# A minibinder for the U3 small nucleolar RNA-associated protein 6 homolog

The target is the U3 small nucleolar RNA-associated protein 6 homolog C-terminal domain-containing protein from Ostreidae.

Target sequence: RLQHLKPLSLGFYHLYIQLEKAQAKQKIKFLRTAYEDAVKEFGSSNPGIWIDYIRLESEHPDGNAESAAQIHFRALRRLEGEANEKFVTQHTLLQTGHIN

Starting minibinder: SIDEEIERTLEEIFNILSTLTTEVVSGVNAVDAKEEKSEEDEESLRTLDEMANILKELVRITLELIEIVEEIAAAQ

Modelled complex:
Amino acid sequence: RLQHLKPLSLGFYHLYIQLEKAQAKQKIKFLRTAYEDAVKEFGSSNPGIWIDYIRLESEHPDGNAESAAQIHFRALRRLEGEANEKFVTQHTLLQTGHIN
Amino acid sequence: SIDEEIERTLEEIFNILSTLTTEVVSGVNAVDAKEEKSEEDEESLRTLDEMANILKELVRITLELIEIVEEIAAAQ
């Protein structure tokens, strides 16, 4: 019935995050809130959101490595089946790309 | 059906906001790429920042609306 609302909600979270990142004051607090809302709804099925959230904490000047590690662990516990395996692959690529 | 109309309307809103978001992000990136910015460039950044604030509020309101629609559907 309303089966297309979930993909739209994900799309709207993405727009919010894009707008926040474009602004000069990229406040990590607002980005964290947006990612937490997104993973609350999509955290069992969407590995990309978790990867982007880990990148936020790793790359943002106000982010921290301990938060990134906690998000990684949360993603492993929340993602199911194929989504979990996709996450592991994408996270490995992220770690390798950062070193290279 | 009413459900289909709701979904169609929300898809239209997404398309509109997505287009406007792209314009704002592209505008900011274009000005940020300049080594020196004119007064006109700085005015443009202020306008783009205001537009970003408005778009974020519209996105937030739309996400709240989706939550309400989902709650109503779940109660049925």
């Amino acid at each position: 019935r309303l089966q297309h609302l979930k993909p739209l909600s994900l799309g709207f979270y993405h727009l919010y995050i894009q707008l926040e990142k474009a602004q000069a004051k990229q406040k990590i607090k607002f980005l964290r809130t947006a990612y937490e809302d997104a993973v609350k709804e999509f955290g069992s099925s969407n590995p990309g959101i978790w990867i982007d959230y880990i990148r936020l904490e790793s790359e943002h000047p106000d982010g921290n490595a301990e938060s990134a590690a906690q998000i990684h662990f949360r993603a492993l516990r929340r993602l199911e089946g194929e989504a979990n395996e996709k996450f592991v692959t994408q996270h490995t690529l992220l770690q390798t790309g950062h070193i290279n | 059906s009413i459900d289909e109309e709701i979904e169609r309307t929300l898809e239209e809103i997404f398309n509109i906001l997505s287009t406007l978001t792209t314009e704002v992000v592209s505008g900011v990136n274009a000005v940020d790429a300049k080594e020196e910015k004119s007064e006109e460039d700085e005015e443009s950044l202020r306008t783009l920042d205001e537009m970003a604030n408005i778009l974020k509020e519209l996105v937030r309101i739309t996400l709240e609306l989706i939550e309400i629609v989902e709650e109503i559907a779940a109660a049925q």

Every structure and every effect on binding described here comes from computation, not experiment.

## Along the target's first helix and its flanking loops

What do Asp3Glu and Thr21Val do in the binder's first helix? The mutant is predicted to bind about as tightly as the start, which stays in place. Glu3 adds a hydrogen bond to the backbone of target Arg1. Val21 keeps threonine's contacts with target Leu15 and Leu19 and adds Gln18, while binder Val24 loses touch with Leu19.

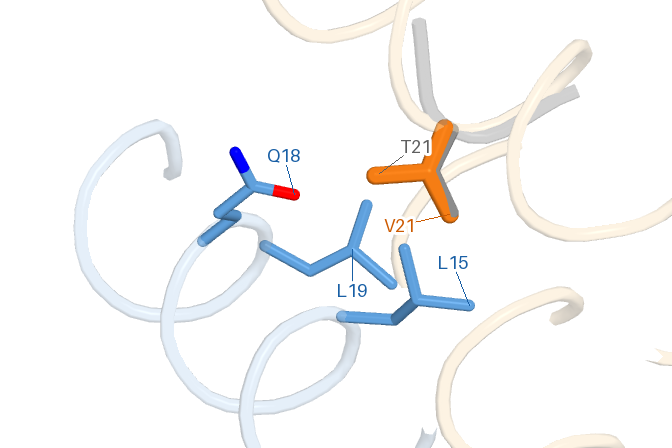
Thr21Val, with the old side chain in gray, the new one in orange, and target Leu15, Gln18 and Leu19 in blue. Only one of the repeated predictions is pictured each time, with dashes for its possible hydrogen bonds; the text counts only contacts that most of the models share.

How about Asp3Leu with Val24Ile? Predicted binding is essentially unchanged, and neither mutation is kept. Leu3 still lies against target Leu2 but leaves Arg1, and Ile24 meets target Leu19 just as valine does. An acid at binder position 3 seems dispensable in this setting.

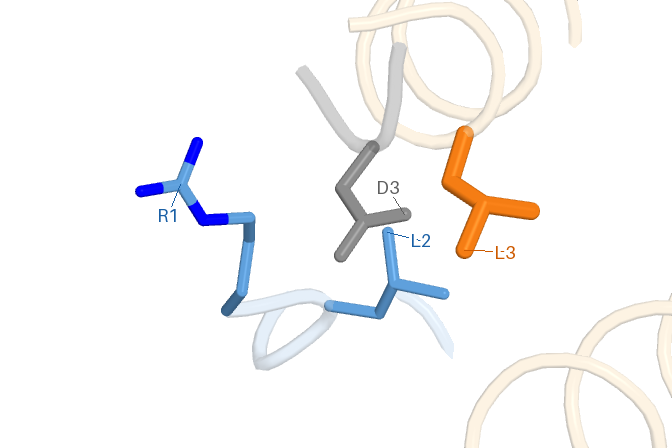
Asp3Leu beside target Arg1 and Leu2.

What happens with Asp49Gly, in the binder's second helix? This is an equally good predicted binder, so the starting design stands. Aspartate's hydrogen bond to target Gln23 gives way to one from the binder's backbone, which may explain why the side chain is not missed.

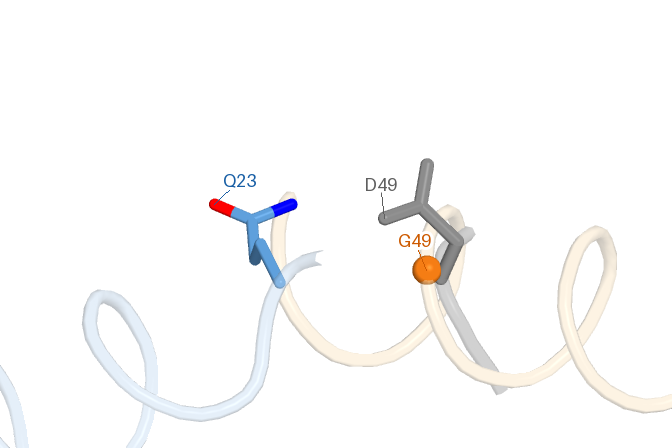
Asp49Gly next to target Gln23.

Do Glu7Ile and Ala73Gly, one on each helix, make a difference? Predicted binding holds level, and both are set aside. Glu7 hydrogen-bonds to the target backbone from Leu2 to His4 and to the His4 side chain, whereas Ile7 only grazes Leu5 and Leu8. Gly73 gives up a faint contact with target Leu2. The contacts do not explain why losing those bonds costs so little.

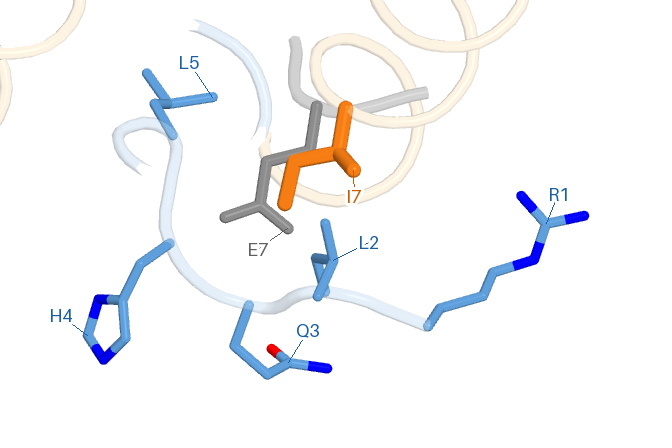
Glu7Ile with the target stretch from Arg1 to Leu5.

What comes of pairing Asn53Gly with Glu70Asp in the second helix? The mutant is neither a better nor a poorer predicted binder, and is not carried forward. Gly53 loses the hydrogen bond to target Gln23. The shorter Asp70 no longer sits close to the like charge of target Glu41, so a loss and a gain may be cancelling.

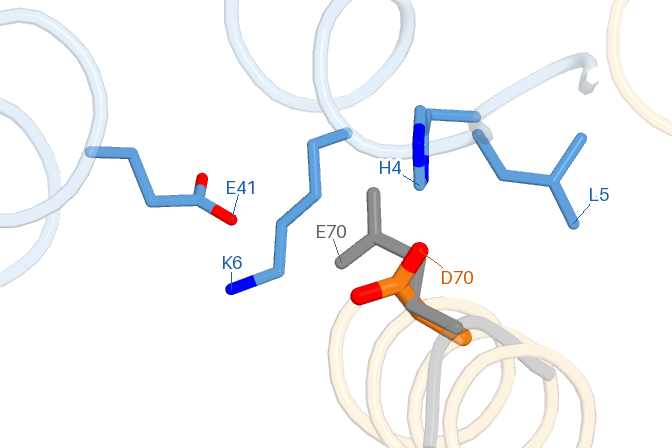
Glu70Asp among target His4, Leu5, Lys6 and Glu41.

And Val69Ala with Glu70Gln? Predicted affinity is again much the same, leaving the start as the best design so far. Gln70 removes the negative charge near target Glu41 but makes only glancing contacts, and Ala69, like valine, merely brushes target Leu2 and Leu5. Easing the repulsion is apparently not enough in this pairing.

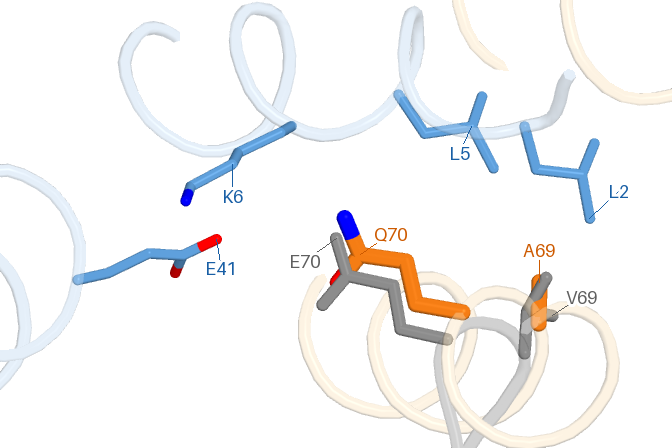
Glu70Gln and Val69Ala with target Leu2, Leu5, Lys6 and Glu41.

## Around target Leu5, Ser9 and Gln23

What follows from Leu10Met together with Ile66Asn? The mutant is predicted to bind more tightly and becomes the best design so far. In the first helix, Met10 settles against target Leu5, which leucine only skims. In the second, Asn66 keeps isoleucine's contact with Leu5 and trades packing against target Phe12 for hydrogen bonds to Ser9 and the Leu5 backbone.

A small amide plausibly suits this spot because it can pair with polar groups that a hydrocarbon cannot. The mutations arrive together, though, so neither earns the credit alone.

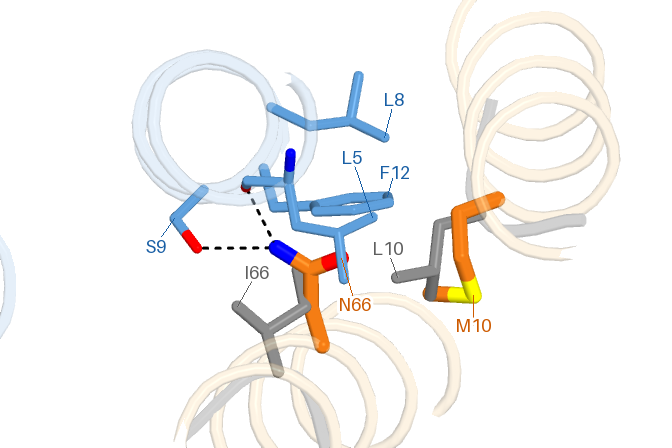
Ile66Asn and Leu10Met with target Leu5, Leu8, Ser9 and Phe12.

How does this new design respond to Lys56Tyr, midway along the second helix? It becomes a far poorer predicted binder, so lysine stays. Lys56 lies along target Tyr16, Leu19 and Glu20, forms a salt bridge with Glu20 and hydrogen-bonds to Gln23. The mutant cannot be placed reliably on the target, so blaming the lost charge or the bulky ring is only an inference.

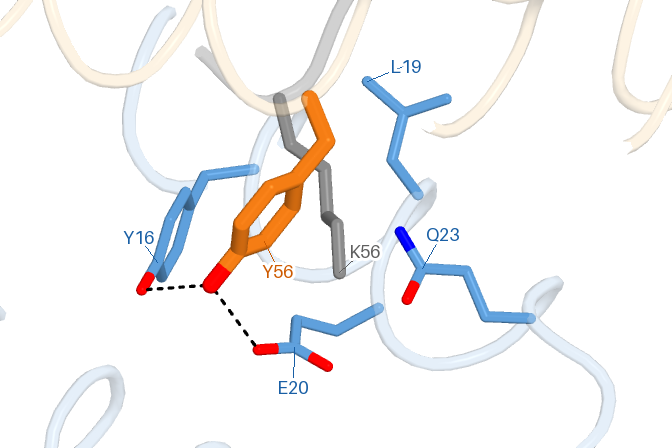
Lys56Tyr with target Tyr16, Leu19, Glu20 and Gln23.

Where do Ile6Val and Asp49Leu lead? Predicted binding is weaker, and both are dropped. The smaller Val6 loses isoleucine's contact with target Leu2. Leu49 rests against target Gln23 and Gln26 and keeps its backbone hydrogen bond to Gln23, but cannot make aspartate's side-chain bond. Binder Glu7 also loses bonds to the target backbone. Since glycine is tolerated at position 49 in the starting design, loosening around Leu2 may contribute.

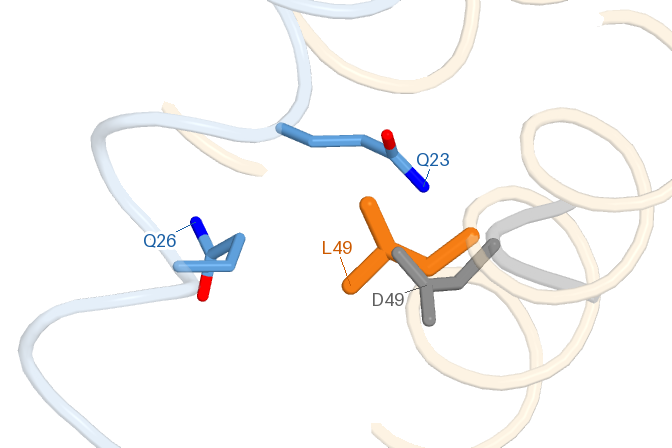
Asp49Leu beside target Gln23 and Gln26.

What is the effect of Asn66Gln plus Val69Tyr? This mutant is a poorer predicted binder than the best design so far and is discarded. Gln66 reproduces asparagine's hydrogen bonds, but Tyr69 finds no lasting contact where valine now touches target Leu5. Binder Asp3 and Ile6 also come away from target Leu2. The larger residues may fit this end of the interface badly, though their effects cannot be separated.

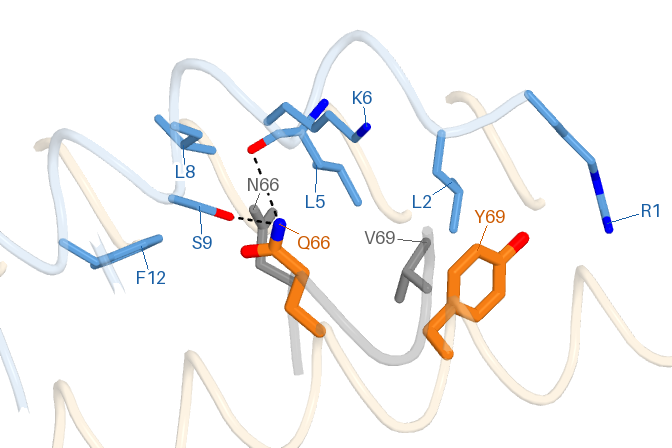
Asn66Gln and Val69Tyr with target residues including Leu2, Leu5, Ser9 and Phe12.

## Facing target Phe12 and Glu41

What about Thr62Tyr and Glu70Phe, both in the second helix? Together they give a better predicted binder, and both are carried forward. Tyr62 leans on target Phe12, as threonine does. Glu70 by now touches target Leu5 and Lys6 and bonds to the Lys6 backbone, but still sits near the negative Glu41.

Phe70 gives up that bond, sheds the charge and spreads across target Leu2, Gln3, Leu5 and Lys6. Broader packing could be what aspartate and glutamine lack here, although Tyr62 may share in the gain.

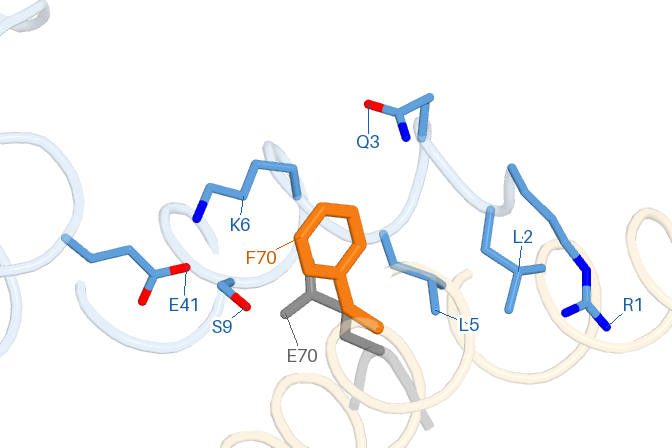
Glu70Phe with target residues including Leu2, Gln3, Leu5, Lys6 and Glu41.

How does Leu63Tyr fare on that background? It is predicted to bind more weakly, so leucine remains. Tyr63 keeps the contacts with target Ser9, Phe12 and Tyr13 and even adds hydrogen bonds to Tyr13 and Glu41. However, binder Ile6 and Glu7 lose their packing against target Leu2. Making room for the ring may shift the binder at a cost the new bonds do not repay.

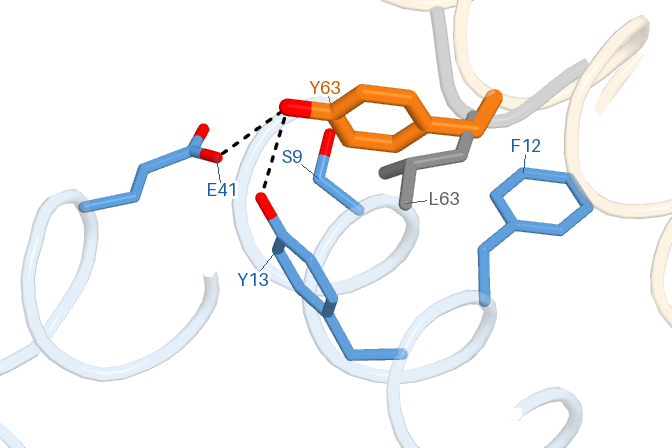
Leu63Tyr among target Ser9, Phe12, Tyr13 and Glu41.

What if Asp3Glu is combined with Asn66Ile? The result is a poorer predicted binder, and neither mutation is kept. Glu3 lacks the salt bridge that Asp3 now makes with target Arg1. Ile66 touches target Phe12 but loses Leu5 and the hydrogen bonds to its backbone and to Ser9. Position 3 is tolerant in the starting design, which points toward Asn66 as the greater loss without proving it.

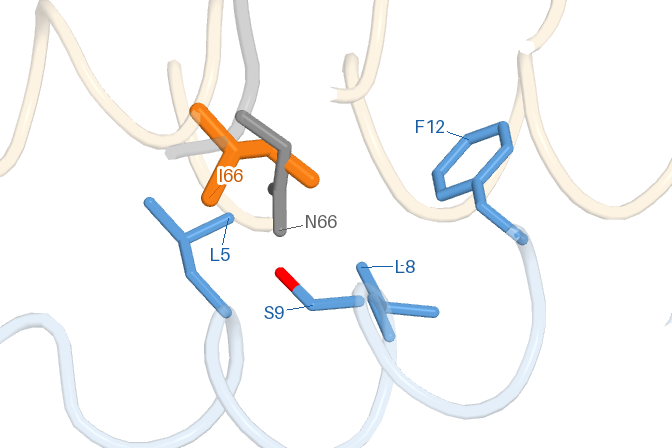
Asn66Ile with target Leu5, Leu8, Ser9 and Phe12.

## The target's glutamates and hydrophobic face

Do Lys56Met and Gln76Asp shift the balance? The mutant is predicted to bind more weakly, and the best design so far is unchanged. Met56 covers target Tyr16, Leu19, Glu20 and Gln23 but makes neither lysine's salt bridge nor its hydrogen bond. At the binder's tail, Asp76 turns a hydrogen bond with target Arg1 into a salt bridge. The missing lysine amine seems the likelier cause.

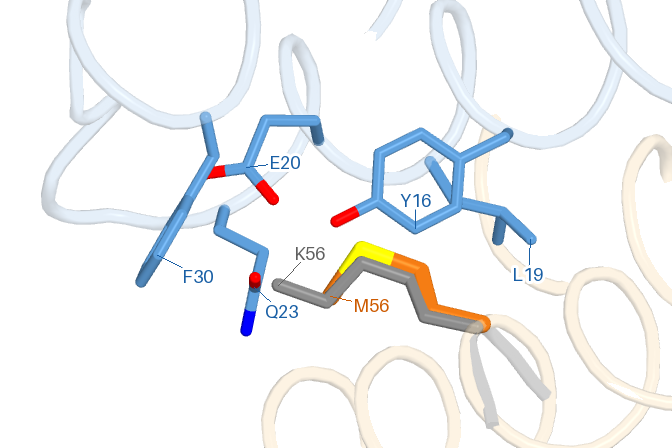
Lys56Met with target Tyr16, Leu19, Glu20, Gln23 and Phe30.

What do Met10Lys and Phe14Val bring to the first helix? Predicted binding is far weaker, and both are rejected. Met10 sits against target Leu5 and Phe12, while Lys10 hardly reaches Leu5. Phe14 spans target Leu8, Gly11, Phe12 and Leu15, of which Val14 retains only Phe12. Adding a charge and removing a ring probably leave this hydrophobic surface poorly covered.

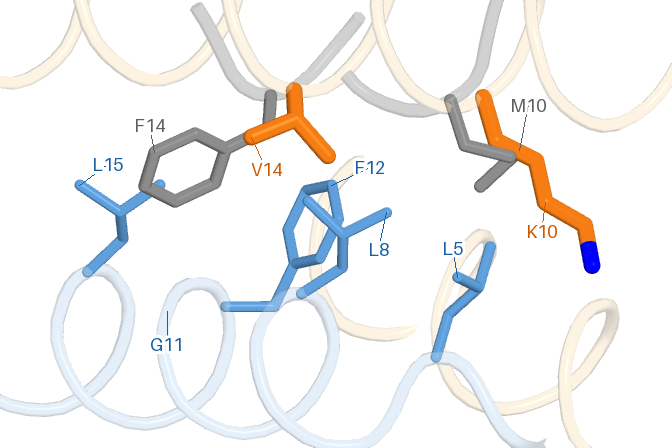
Phe14Val and Met10Lys with target Leu5, Leu8, Gly11, Phe12 and Leu15.

What does Glu67His do in the second helix? This single mutation makes a better predicted binder, which takes over as the best design so far. Glu67 hydrogen-bonds to target Ser9 but holds its negative charge near Glu41. His67 keeps the Ser9 bond and adds one to Glu41, most likely replacing a repulsion with an attraction.

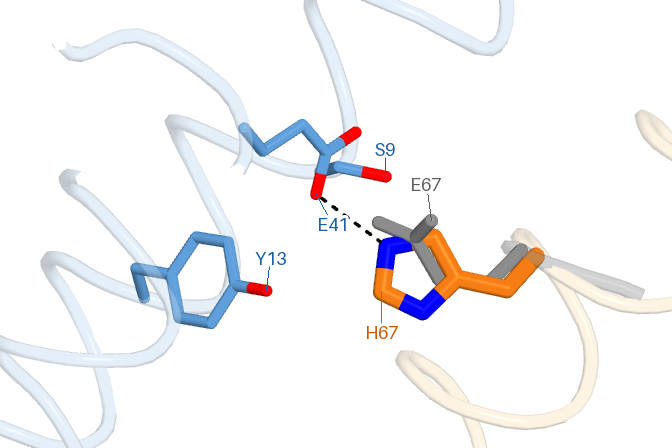
Glu67His beside target Ser9, Tyr13 and Glu41.

How does Lys56Val compare? It is predicted to bind more weakly, and lysine is retained. Val56 still touches target Tyr16, Leu19 and Glu20, but the salt bridge to Glu20 and the hydrogen bond to Gln23 disappear, as do binder Asp49's bonds to Gln23. Tyrosine, methionine and valine all lack lysine's charged tip, suggesting that packing alone is insufficient here.

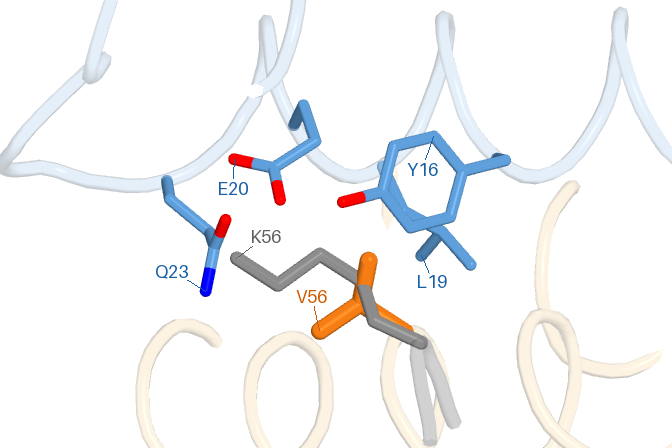
Lys56Val with target Tyr16, Leu19, Glu20 and Gln23.

## What this target wants from a binder

The best design overall carries Leu10Met, Thr62Tyr, Ile66Asn, Glu67His and Glu70Phe. It is predicted to bind far more tightly than the start, and its interface is modelled with confidence.

Its sequence: SIDEEIERTMEEIFNILSTLTTEVVSGVNAVDAKEEKSEEDEESLRTLDEMANILKELVRIYLELNHIVFEIAAAQ

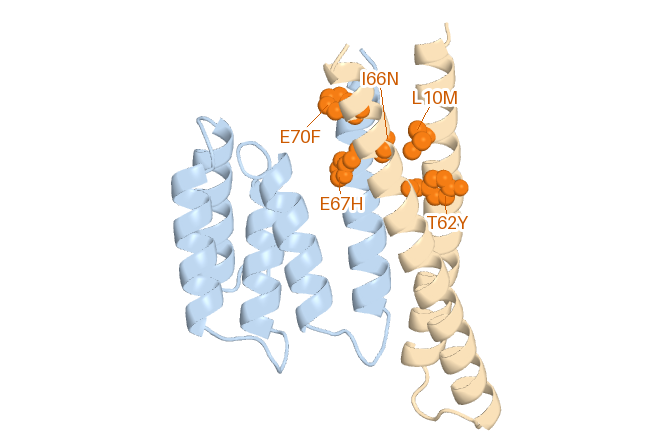
The final complex, with the target in pale blue, the binder in pale orange and the side chains that differ from the start as orange spheres.

The predictions favor hydrophobic cover along the target's Leu5, Leu8, Phe12 and Leu15. Binder Met10 and Phe14 supply it from the first helix, joined by Val59, Tyr62, Leu63 and Val69 from the second. Ile6 and the aromatic Phe70 extend that cover to target Leu2.

They also favor well-matched polar groups: a long, positive side chain at binder position 56 for target Glu20 and Gln23, a small amide at 66 for Ser9 and the Leu5 backbone, and a histidine at 67 that bonds to both Ser9 and Glu41.

The predictions disfavor acids facing target Glu41, uncharged replacements for Lys56, and tyrosine at 63. Paired mutations also cast doubt on tyrosine at 69, a charge at 10, and smaller residues at 6 or 14. Binder positions 3, 7, 21, 24, 49, 53 and 73 look more forgiving, at least in the starting design.